The target is a carrier domain-containing protein: MASETLVHSADPVDQHLVTVLQGKFEVAPEDIRPAATLEDLGLDSLAAVELYVTLQEQWQVPLDDSEANIGLTVQQVRDTVHRLRADSAGQGGTA

The starting binder was this nanobody, numbered sequentially along its chain: QWQLVESGGGLVQAGGSLRLSCTASGFTFSLYPVGWYRQTAGNEREWVALILYSGGTQYADSVKGRFTISRDNAKNTVYLQMNSLKPEDTAVYYCTALARRPGRRRERYWGQGTPVTVSS

This is the structural model for those sequences.
Amino acid sequence: MASETLVHSADPVDQHLVTVLQGKFEVAPEDIRPAATLEDLGLDSLAAVELYVTLQEQWQVPLDDSEANIGLTVQQVRDTVHRLRADSAGQGGTA
Amino acid sequence: QWQLVESGGGLVQAGGSLRLSCTASGFTFSLYPVGWYRQTAGNEREWVALILYSGGTQYADSVKGRFTISRDNAKNTVYLQMNSLKPEDTAVYYCTALARRPGRRRERYWGQGTPVTVSS
């Protein structure tokens, strides 16, 4: 077991990502591991864009959907959301 | 009500060209990413190309340099220009979009498909 699935994570981003991958994309929860690529999880290129749009809406972060591709790992996706949330928190709080 | 309709498929000899069209009714294509997929008998649908609502495009390696996806927002239509066709391009071609009806979750919509046959 190189790494654990995100299924048991207490992190809200991980929990949402698992919910979307399982519910919308029918990914088996045991496959949702940091090193898995979106291609490994069975997503095609349009699905990768749909995932990014879904994450943009949920977290109100400026994900770049032109960078969504099936070669991204789960780790890269979760890290990008966290980074953008941290950036928004540093800028946010106006209005 | 909300539909995608593909057209433009047919029989063509290797080296030839076809232009596929996908027209949406009931929703506006420019608001969503749109993809072309293809399927041969007994196989899963294979991604071919996509166009982002920003206008950016991506292609499967097997079609890069031969296929071009484009959008005409005035006609609510996405095109796939297929040049230098090969027998392995033979498939039913489907367009798809992720779109949302008011009050509903986002759903993936598929057209009914347009068959393409490339003879050697």

Every structure and outcome below is a computed prediction, and none was confirmed by experiment.

The first round tried Arg108→Met in the binder's CDR3, and the modelled complex seemed more loosely bound than the starting one. Arg108 had formed salt bridges with the target's Asp44 and Glu50 while resting against its Leu46. Methionine offers a long nonpolar chain but cannot pair with either acid, which probably explains the loss. The variant could not be placed reliably, and the starting design remained the incumbent.

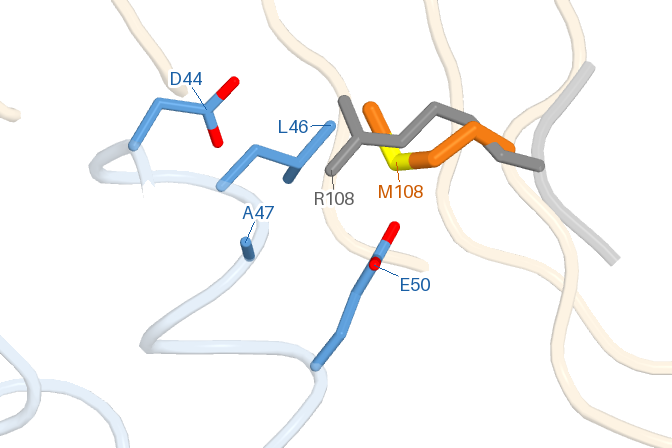
Arg108→Met, with the old side chain in gray, the new one in orange, and target Asp44, Leu46, Ala47 and Glu50 in blue. Dashes in these pictures mark polar contacts in a single prediction; the discussion ignores those that don't recur across predictions.

Carrying Leu98→Trp and Arg108→Asp, both in CDR3, the binder was impaired in predicted binding relative to the incumbent. Leu98 had lain against the target's Glu50. No dependable pose emerged, but tryptophan may have crowded that spot, and aspartate would put a negative charge where arginine had paired with two acids. Neither mutation was kept.

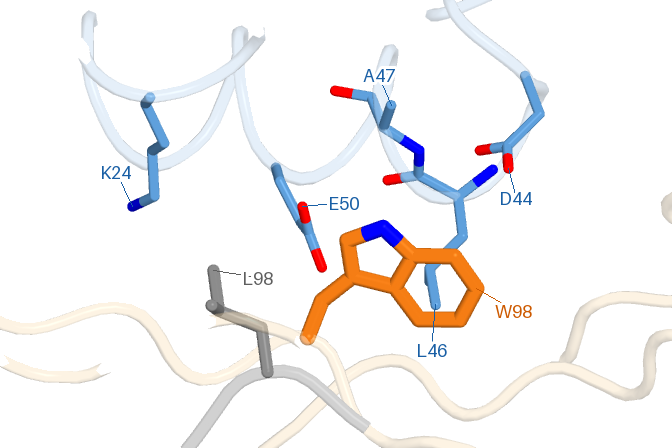
Leu98→Trp laid onto the earlier pose, near target Lys24, Asp44, Leu46, Ala47 and Glu50.

According to the prediction, Pro33→Ala with Arg108→Tyr made the binder worse at holding the target. Pro33, in CDR1, had touched Leu46 and Val49 on a target helix. The pair thus trimmed a hydrophobic contact and removed the charge behind Arg108's salt bridges. Either could have mattered, and the variant, whose placement was uncertain, was dropped.

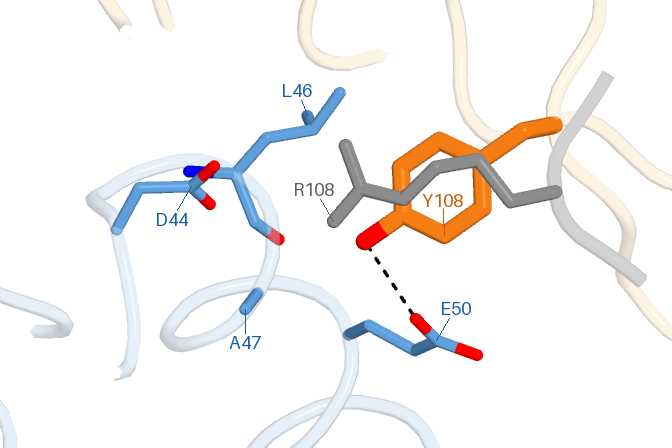
Arg108→Tyr beside target Asp44, Leu46, Ala47 and Glu50.

The Arg105→Pro variant of round four was expected to bind more strongly than the incumbent. Neither residue at this CDR3 position made a lasting contact with the target, although the binder's Leu98 now reached target Leu46 as well. Proline restricts the backbone, so it may have helped indirectly by favoring a suitable loop shape. This variant became the incumbent.

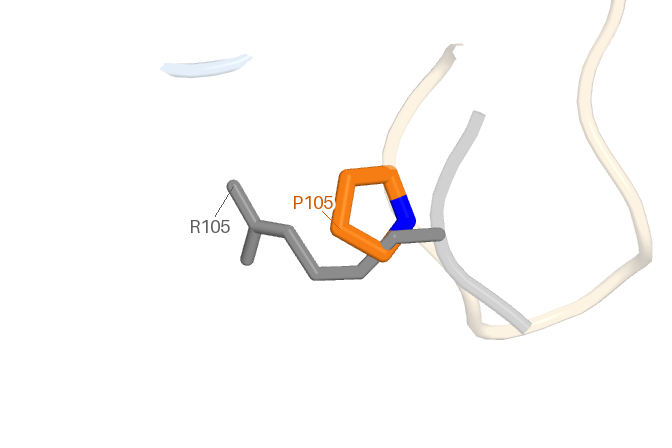
Arg105→Pro, with the old binder laid onto the new pose and no target residue close enough to draw.

With Gln58→Asn and Leu98→Asp, the modelled complex seemed much more loosely bound. Gln58, in CDR2, had only grazed the target's Ser45 and Ala68, whereas Leu98 had sat against its Leu46 and Glu50. Aspartate would be poorly suited between a hydrocarbon side chain and another acid. Still, the new arrangement was unresolved, and the shorter amide at 58 may have contributed. Both were discarded.

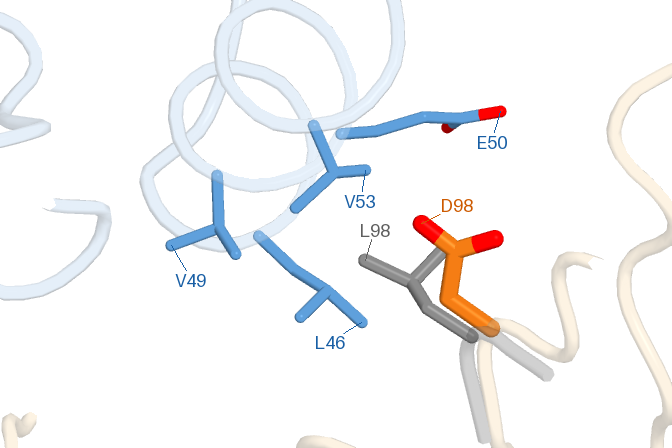
Leu98→Asp laid onto the earlier pose, near target Leu46, Val49, Glu50 and Val53.

Carrying Gln58→Thr alone, the binder was severely impaired in predicted binding, and the incumbent stood. The glutamine's glancing contacts with target Ser45 and Ala68 do not explain so large an effect, and the variant gave no trustworthy pose. In the starting design, however, Gln58 had hydrogen-bonded to the backbone of target Ser66, so its reach may have been useful.

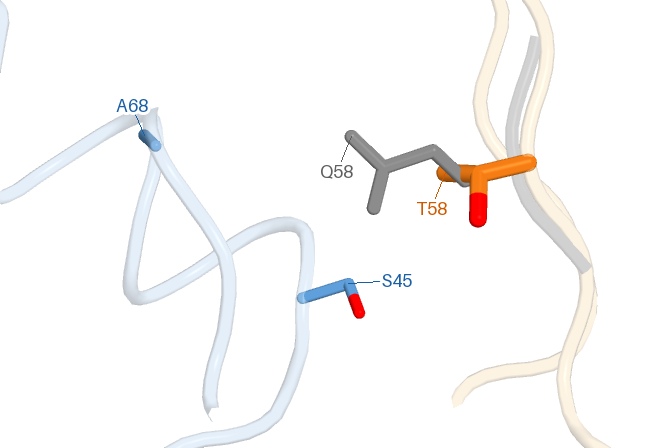
Gln58→Thr laid onto the earlier pose, near target Ser45 and Ala68.

In round seven, the prediction was that Leu52→Asp with Leu98→Ile made the binder far worse at holding the target. Leu52, in CDR2, had nestled against the target's Val49, Asp65 and Ser66, where an aspartate would sacrifice nonpolar contact and face a like charge. Isoleucine at 98 branches closer to the backbone and might fit less well against target Leu46 and Glu50. The variant had no clear placement and was set aside.

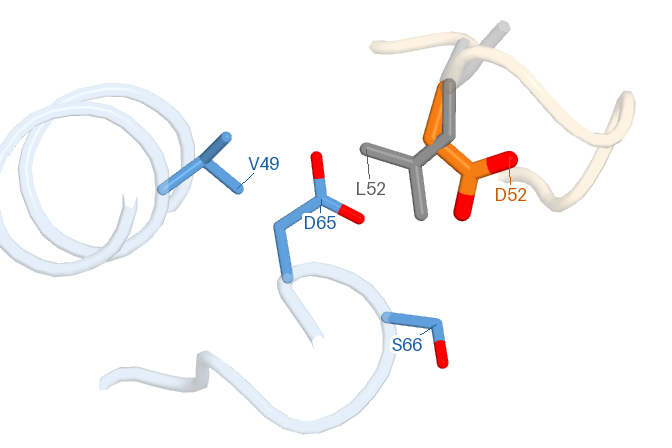
Leu52→Asp laid onto the earlier pose, near target Val49, Asp65 and Ser66.

The Arg106→Tyr variant was expected to bind about on par with the incumbent. Arg106, in CDR3, had touched the target's Val53 and formed a salt bridge with its Glu57, and tyrosine lay against both residues. The ring's packing apparently made up for the lost ion pair, suggesting that this position did not require a charge. With nothing gained, the incumbent kept its arginine.

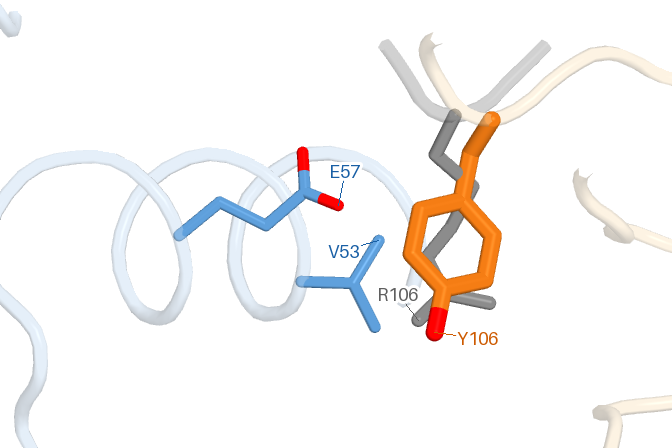
Arg106→Tyr beside target Val53 and Glu57.

With Leu50→Ile and Leu98→Met, the computed complex seemed far more loosely bound. Leu50, in CDR2, had covered the target's Ser45, Leu46 and Val49, and Leu98 had met its Leu46 and Glu50. Both mutations preserve hydrophobic character, yet the binder no longer settled convincingly on the target. Shape therefore probably mattered at one or both positions, and the two leucines stayed.

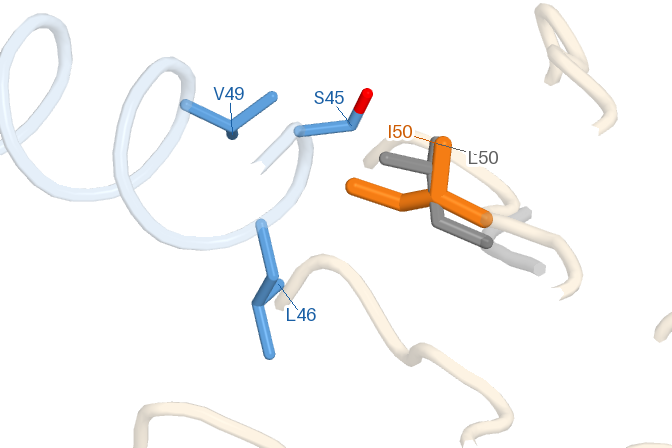
Leu50→Ile beside target Ser45, Leu46 and Val49.

Carrying Gln58→His and Thr96→Trp, the binder of round ten was greatly impaired in predicted binding. Both original residues had made only light contact, Gln58 with target Ser45 and Ala68, and Thr96, at the base of CDR3, with target Leu46. There may have been no room for an indole beside that leucine, or histidine may have been a poor substitute for the flexible glutamine. The pose was too uncertain to tell, and the pair was rejected.

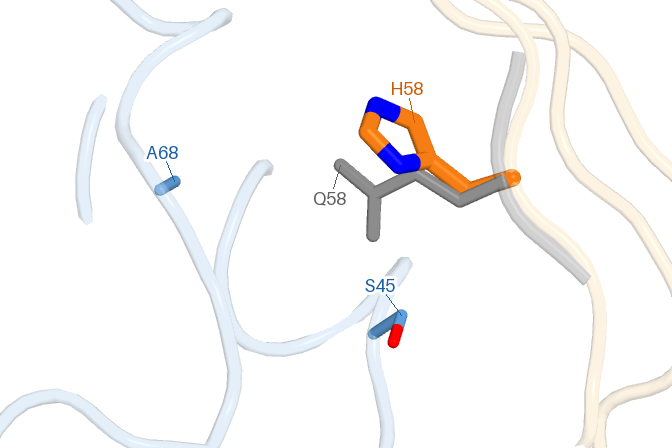
Gln58→His laid onto the earlier pose, near target Ser45 and Ala68.

According to the prediction, Leu98→Phe with Arg106→Thr made the binder better at holding the target. Phe98 retained the contacts with target Leu46 and Glu50 and extended to Phe25 and Ala47. Thr106 gave up the arginine's contacts with target Val53 and Glu57, instead touching and hydrogen-bonding to Lys24. Elsewhere, the binder's Tyr37 gained a hydrogen bond to the backbone of target Leu46, Thr96 settled against that same leucine, and Arg100 formed a salt bridge with target Glu50. Broader nonpolar coverage and the new polar contacts could both have helped, so neither mutation can be credited alone. Both joined Pro105 in the new incumbent.

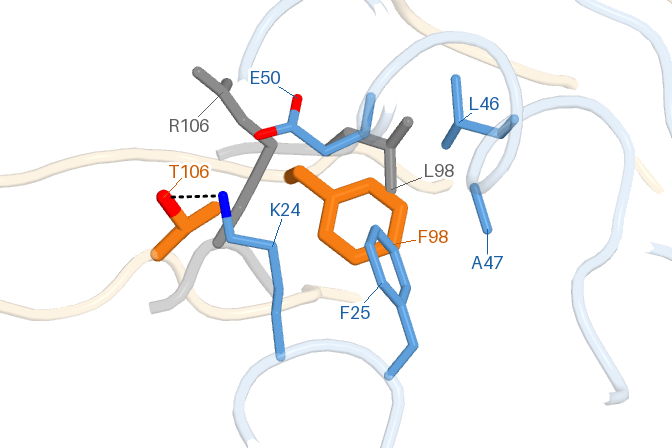
Leu98→Phe and Arg106→Thr in the new pose, near target Lys24, Phe25, Leu46, Ala47 and Glu50.

The Arg108→Lys variant was expected to bind much more weakly than this incumbent, and it was not kept. Here Arg108 had been paired with the target's Asp44. Lysine preserved the charge but yielded no well-defined complex. This suggests that the site favored the guanidinium group itself, with its longer reach and its flat array of hydrogen-bond donors suited to a carboxylate.

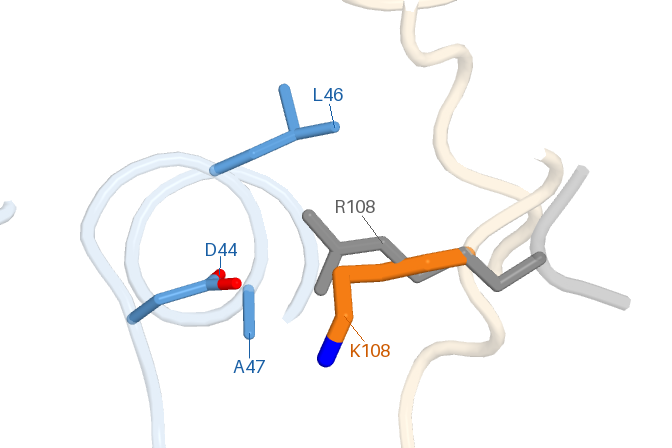
Arg108→Lys laid onto the earlier pose, near target Asp44, Leu46 and Ala47.

With Phe98→His and Arg108→Tyr, the modelled complex seemed much less tightly bound. Histidine would present a smaller, more polar ring to the patch formed by target Phe25, Leu46, Ala47 and Glu50, while tyrosine could not maintain the salt bridge to target Asp44. Both are plausible costs, although the new contacts could not be established. The incumbent was unchanged.

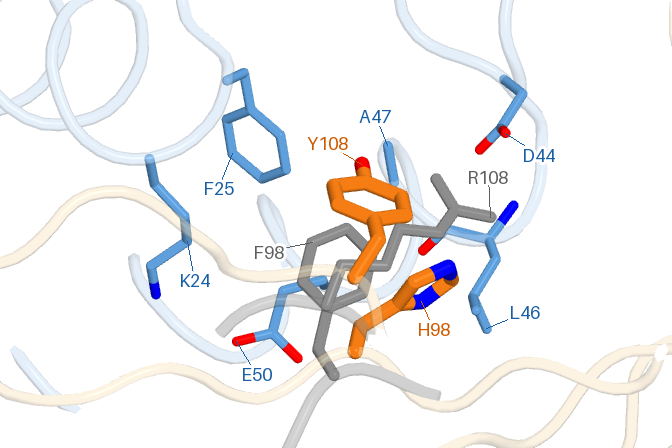
Phe98→His and Arg108→Tyr laid onto the earlier pose, near target Lys24, Phe25, Asp44, Leu46, Ala47 and Glu50.

Carrying Leu52→Tyr, the binder of round fourteen fell far below the incumbent in predicted binding. Leu52 had fitted against the target's Val49, Asp65 and Ser66, and with tyrosine there the binder could not be positioned with confidence. The long, rigid ring was probably too much for a space that accommodated leucine, which was retained.

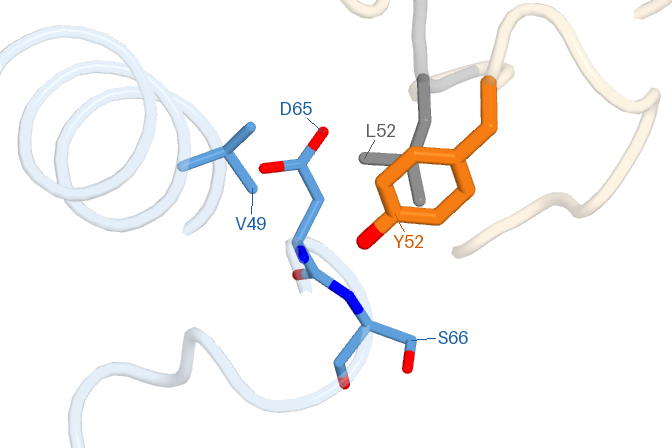
Leu52→Tyr beside target Val49, Asp65 and Ser66.

The prediction for Leu50→Phe with Gln58→Glu was a binder far worse at holding the target. In the incumbent, Leu50 lay against target Ser45 and Val49, and Gln58 hydrogen-bonded to the backbone of target Ser66. Phenylalanine may have overfilled the first site, while glutamate would lose the amide's donor and bring a negative charge near target Asp65. No reliable structure was available to check either idea, and neither mutation went forward.

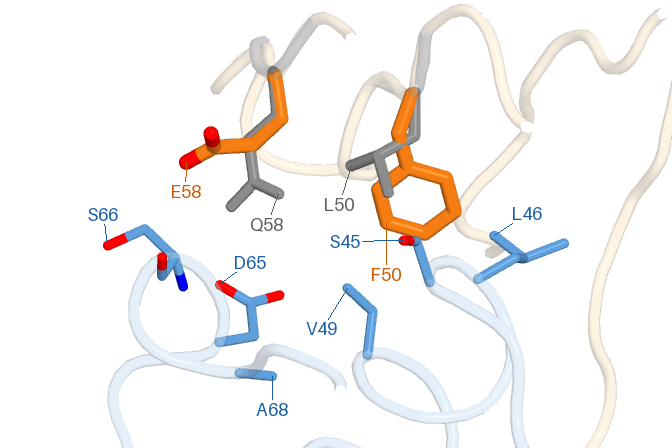
Gln58→Glu and Leu50→Phe laid onto the earlier pose, near target Ser45, Leu46, Val49, Asp65, Ser66 and Ala68.

The variant combining Phe29→Leu with Phe98→Leu was expected to bind far more strongly than the incumbent. Position 29, in CDR1, had no persistent target contact before or after. The restored Leu98 let go of target Phe25 and Ala47 and lay along Leu46, Val49 and Glu50 as the whole pose shifted. The binder's Trp47 gained contact with target Asp44, Leu50 with target Leu46, and Arg100 with target Glu57. In exchange, Tyr37 and Gln58 lost their hydrogen bonds to the target backbone, and Leu50 left target Val49.

These exchanges do not obviously account for so large a gain. Leu29 may have altered how the binder's loops sat, or Leu98 may have suited a loop that now contained Thr106, but the two mutations were not separated. Both were carried into the new incumbent.

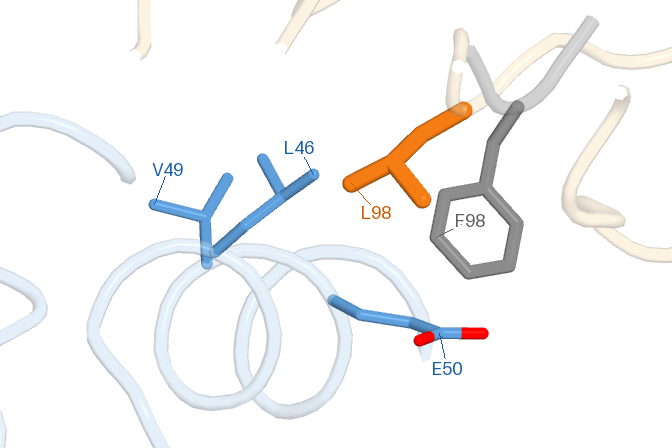
Phe98→Leu in the new pose, near target Leu46, Val49 and Glu50.

With Arg108→Tyr on its own, the computed complex seemed far more loosely bound. In the shifted pose, Arg108 had leaned on the target's Leu46 and formed a salt bridge with its Glu50. Tyrosine touched both and even hydrogen-bonded to Glu50, but a neutral hydroxyl was apparently no replacement for the charged group. The effect also spread along CDR3: Arg100 lost its packing against target Glu57, and Thr106 lost its backbone hydrogen bonds to target Lys24 and Glu57. The arginine, which may help seat the whole loop, stayed.

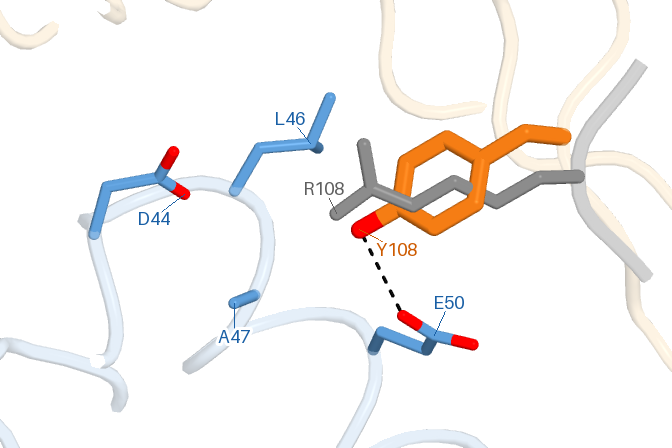
Arg108→Tyr among target Asp44, Leu46, Ala47 and Glu50.

Carrying Leu52→Lys and Leu98→Lys, the binder was heavily impaired in predicted binding, and the incumbent held. Each leucine had neighbored a target acid, Asp65 for Leu52 and Glu50 for Leu98, so lysine might look complementary. However, both had also covered target Val49, and Leu98 had met target Leu46. The variant's pose was unsettled, but charged groups on that nonpolar surface probably cost more than any ion pair could return.

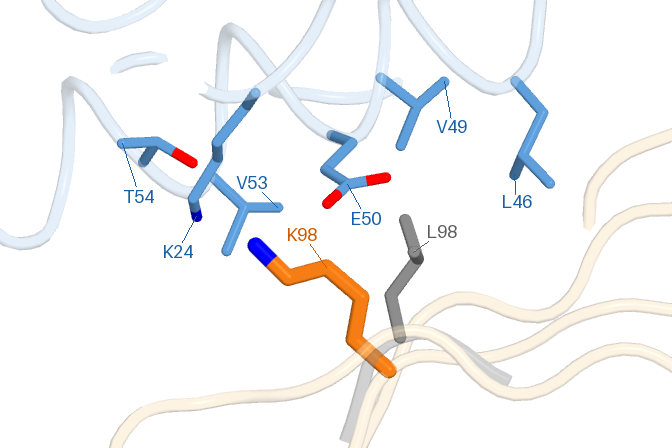
Leu98→Lys near target Lys24, Leu46, Val49, Glu50, Val53 and Thr54.

The best design overall was that of round sixteen, which differed from the start by Phe29→Leu, Arg105→Pro and Arg106→Thr. It had a confidently modelled interface and ranked far above the start in predicted binding.

Its sequence was: QWQLVESGGGLVQAGGSLRLSCTASGFTLSLYPVGWYRQTAGNEREWVALILYSGGTQYADSVKGRFTISRDNAKNTVYLQMNSLKPEDTAVYYCTALARRPGRPTERYWGQGTPVTVSS

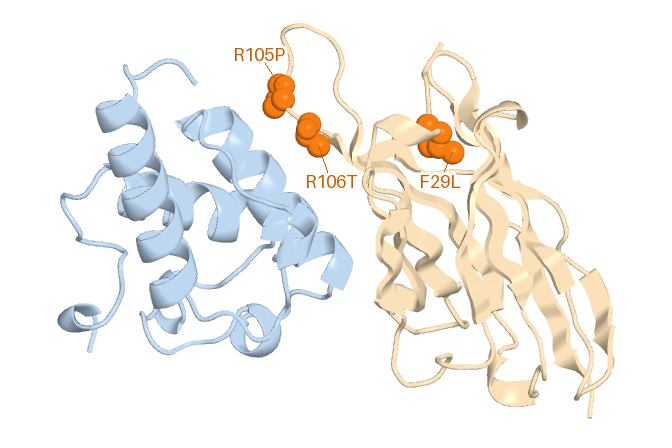
The whole final complex, with the target in pale blue, the binder in pale orange, and the side chains that differ from the start as orange spheres.

The predictions favor a binder that covers the target's Leu46 and Val49 with moderately sized nonpolar side chains, supplied here by Pro33, Leu50, Leu52 and Leu98. Beside them, the framework's Tyr37 hydrogen-bonds to target Asp44, and Trp47 lies against target Asp44 and Ser45, though neither binder residue was varied. The target's acids call for well-placed arginines, with Arg108 facing Glu50 and Arg100 facing Glu57. The evidence is clearest at 108, where methionine, lysine and tyrosine each weakened predicted binding on their own.

Binder position 106 appears to need no charge, and threonine there touches target Val53 and hydrogen-bonds to Glu57, with backbone hydrogen bonds to target Lys24 and Glu57 as well. Residues with little direct contact also deserve attention: the predictions favor proline at 105 and keeping glutamine at 58, while Leu29 was tested only in a pair. They argue against replacing Arg108 or putting tyrosine at 52. Less certainly, since those mutations came in pairs, they also argue against reshaping Leu50, adding bulk at 96, or placing either charge at 52 or 98.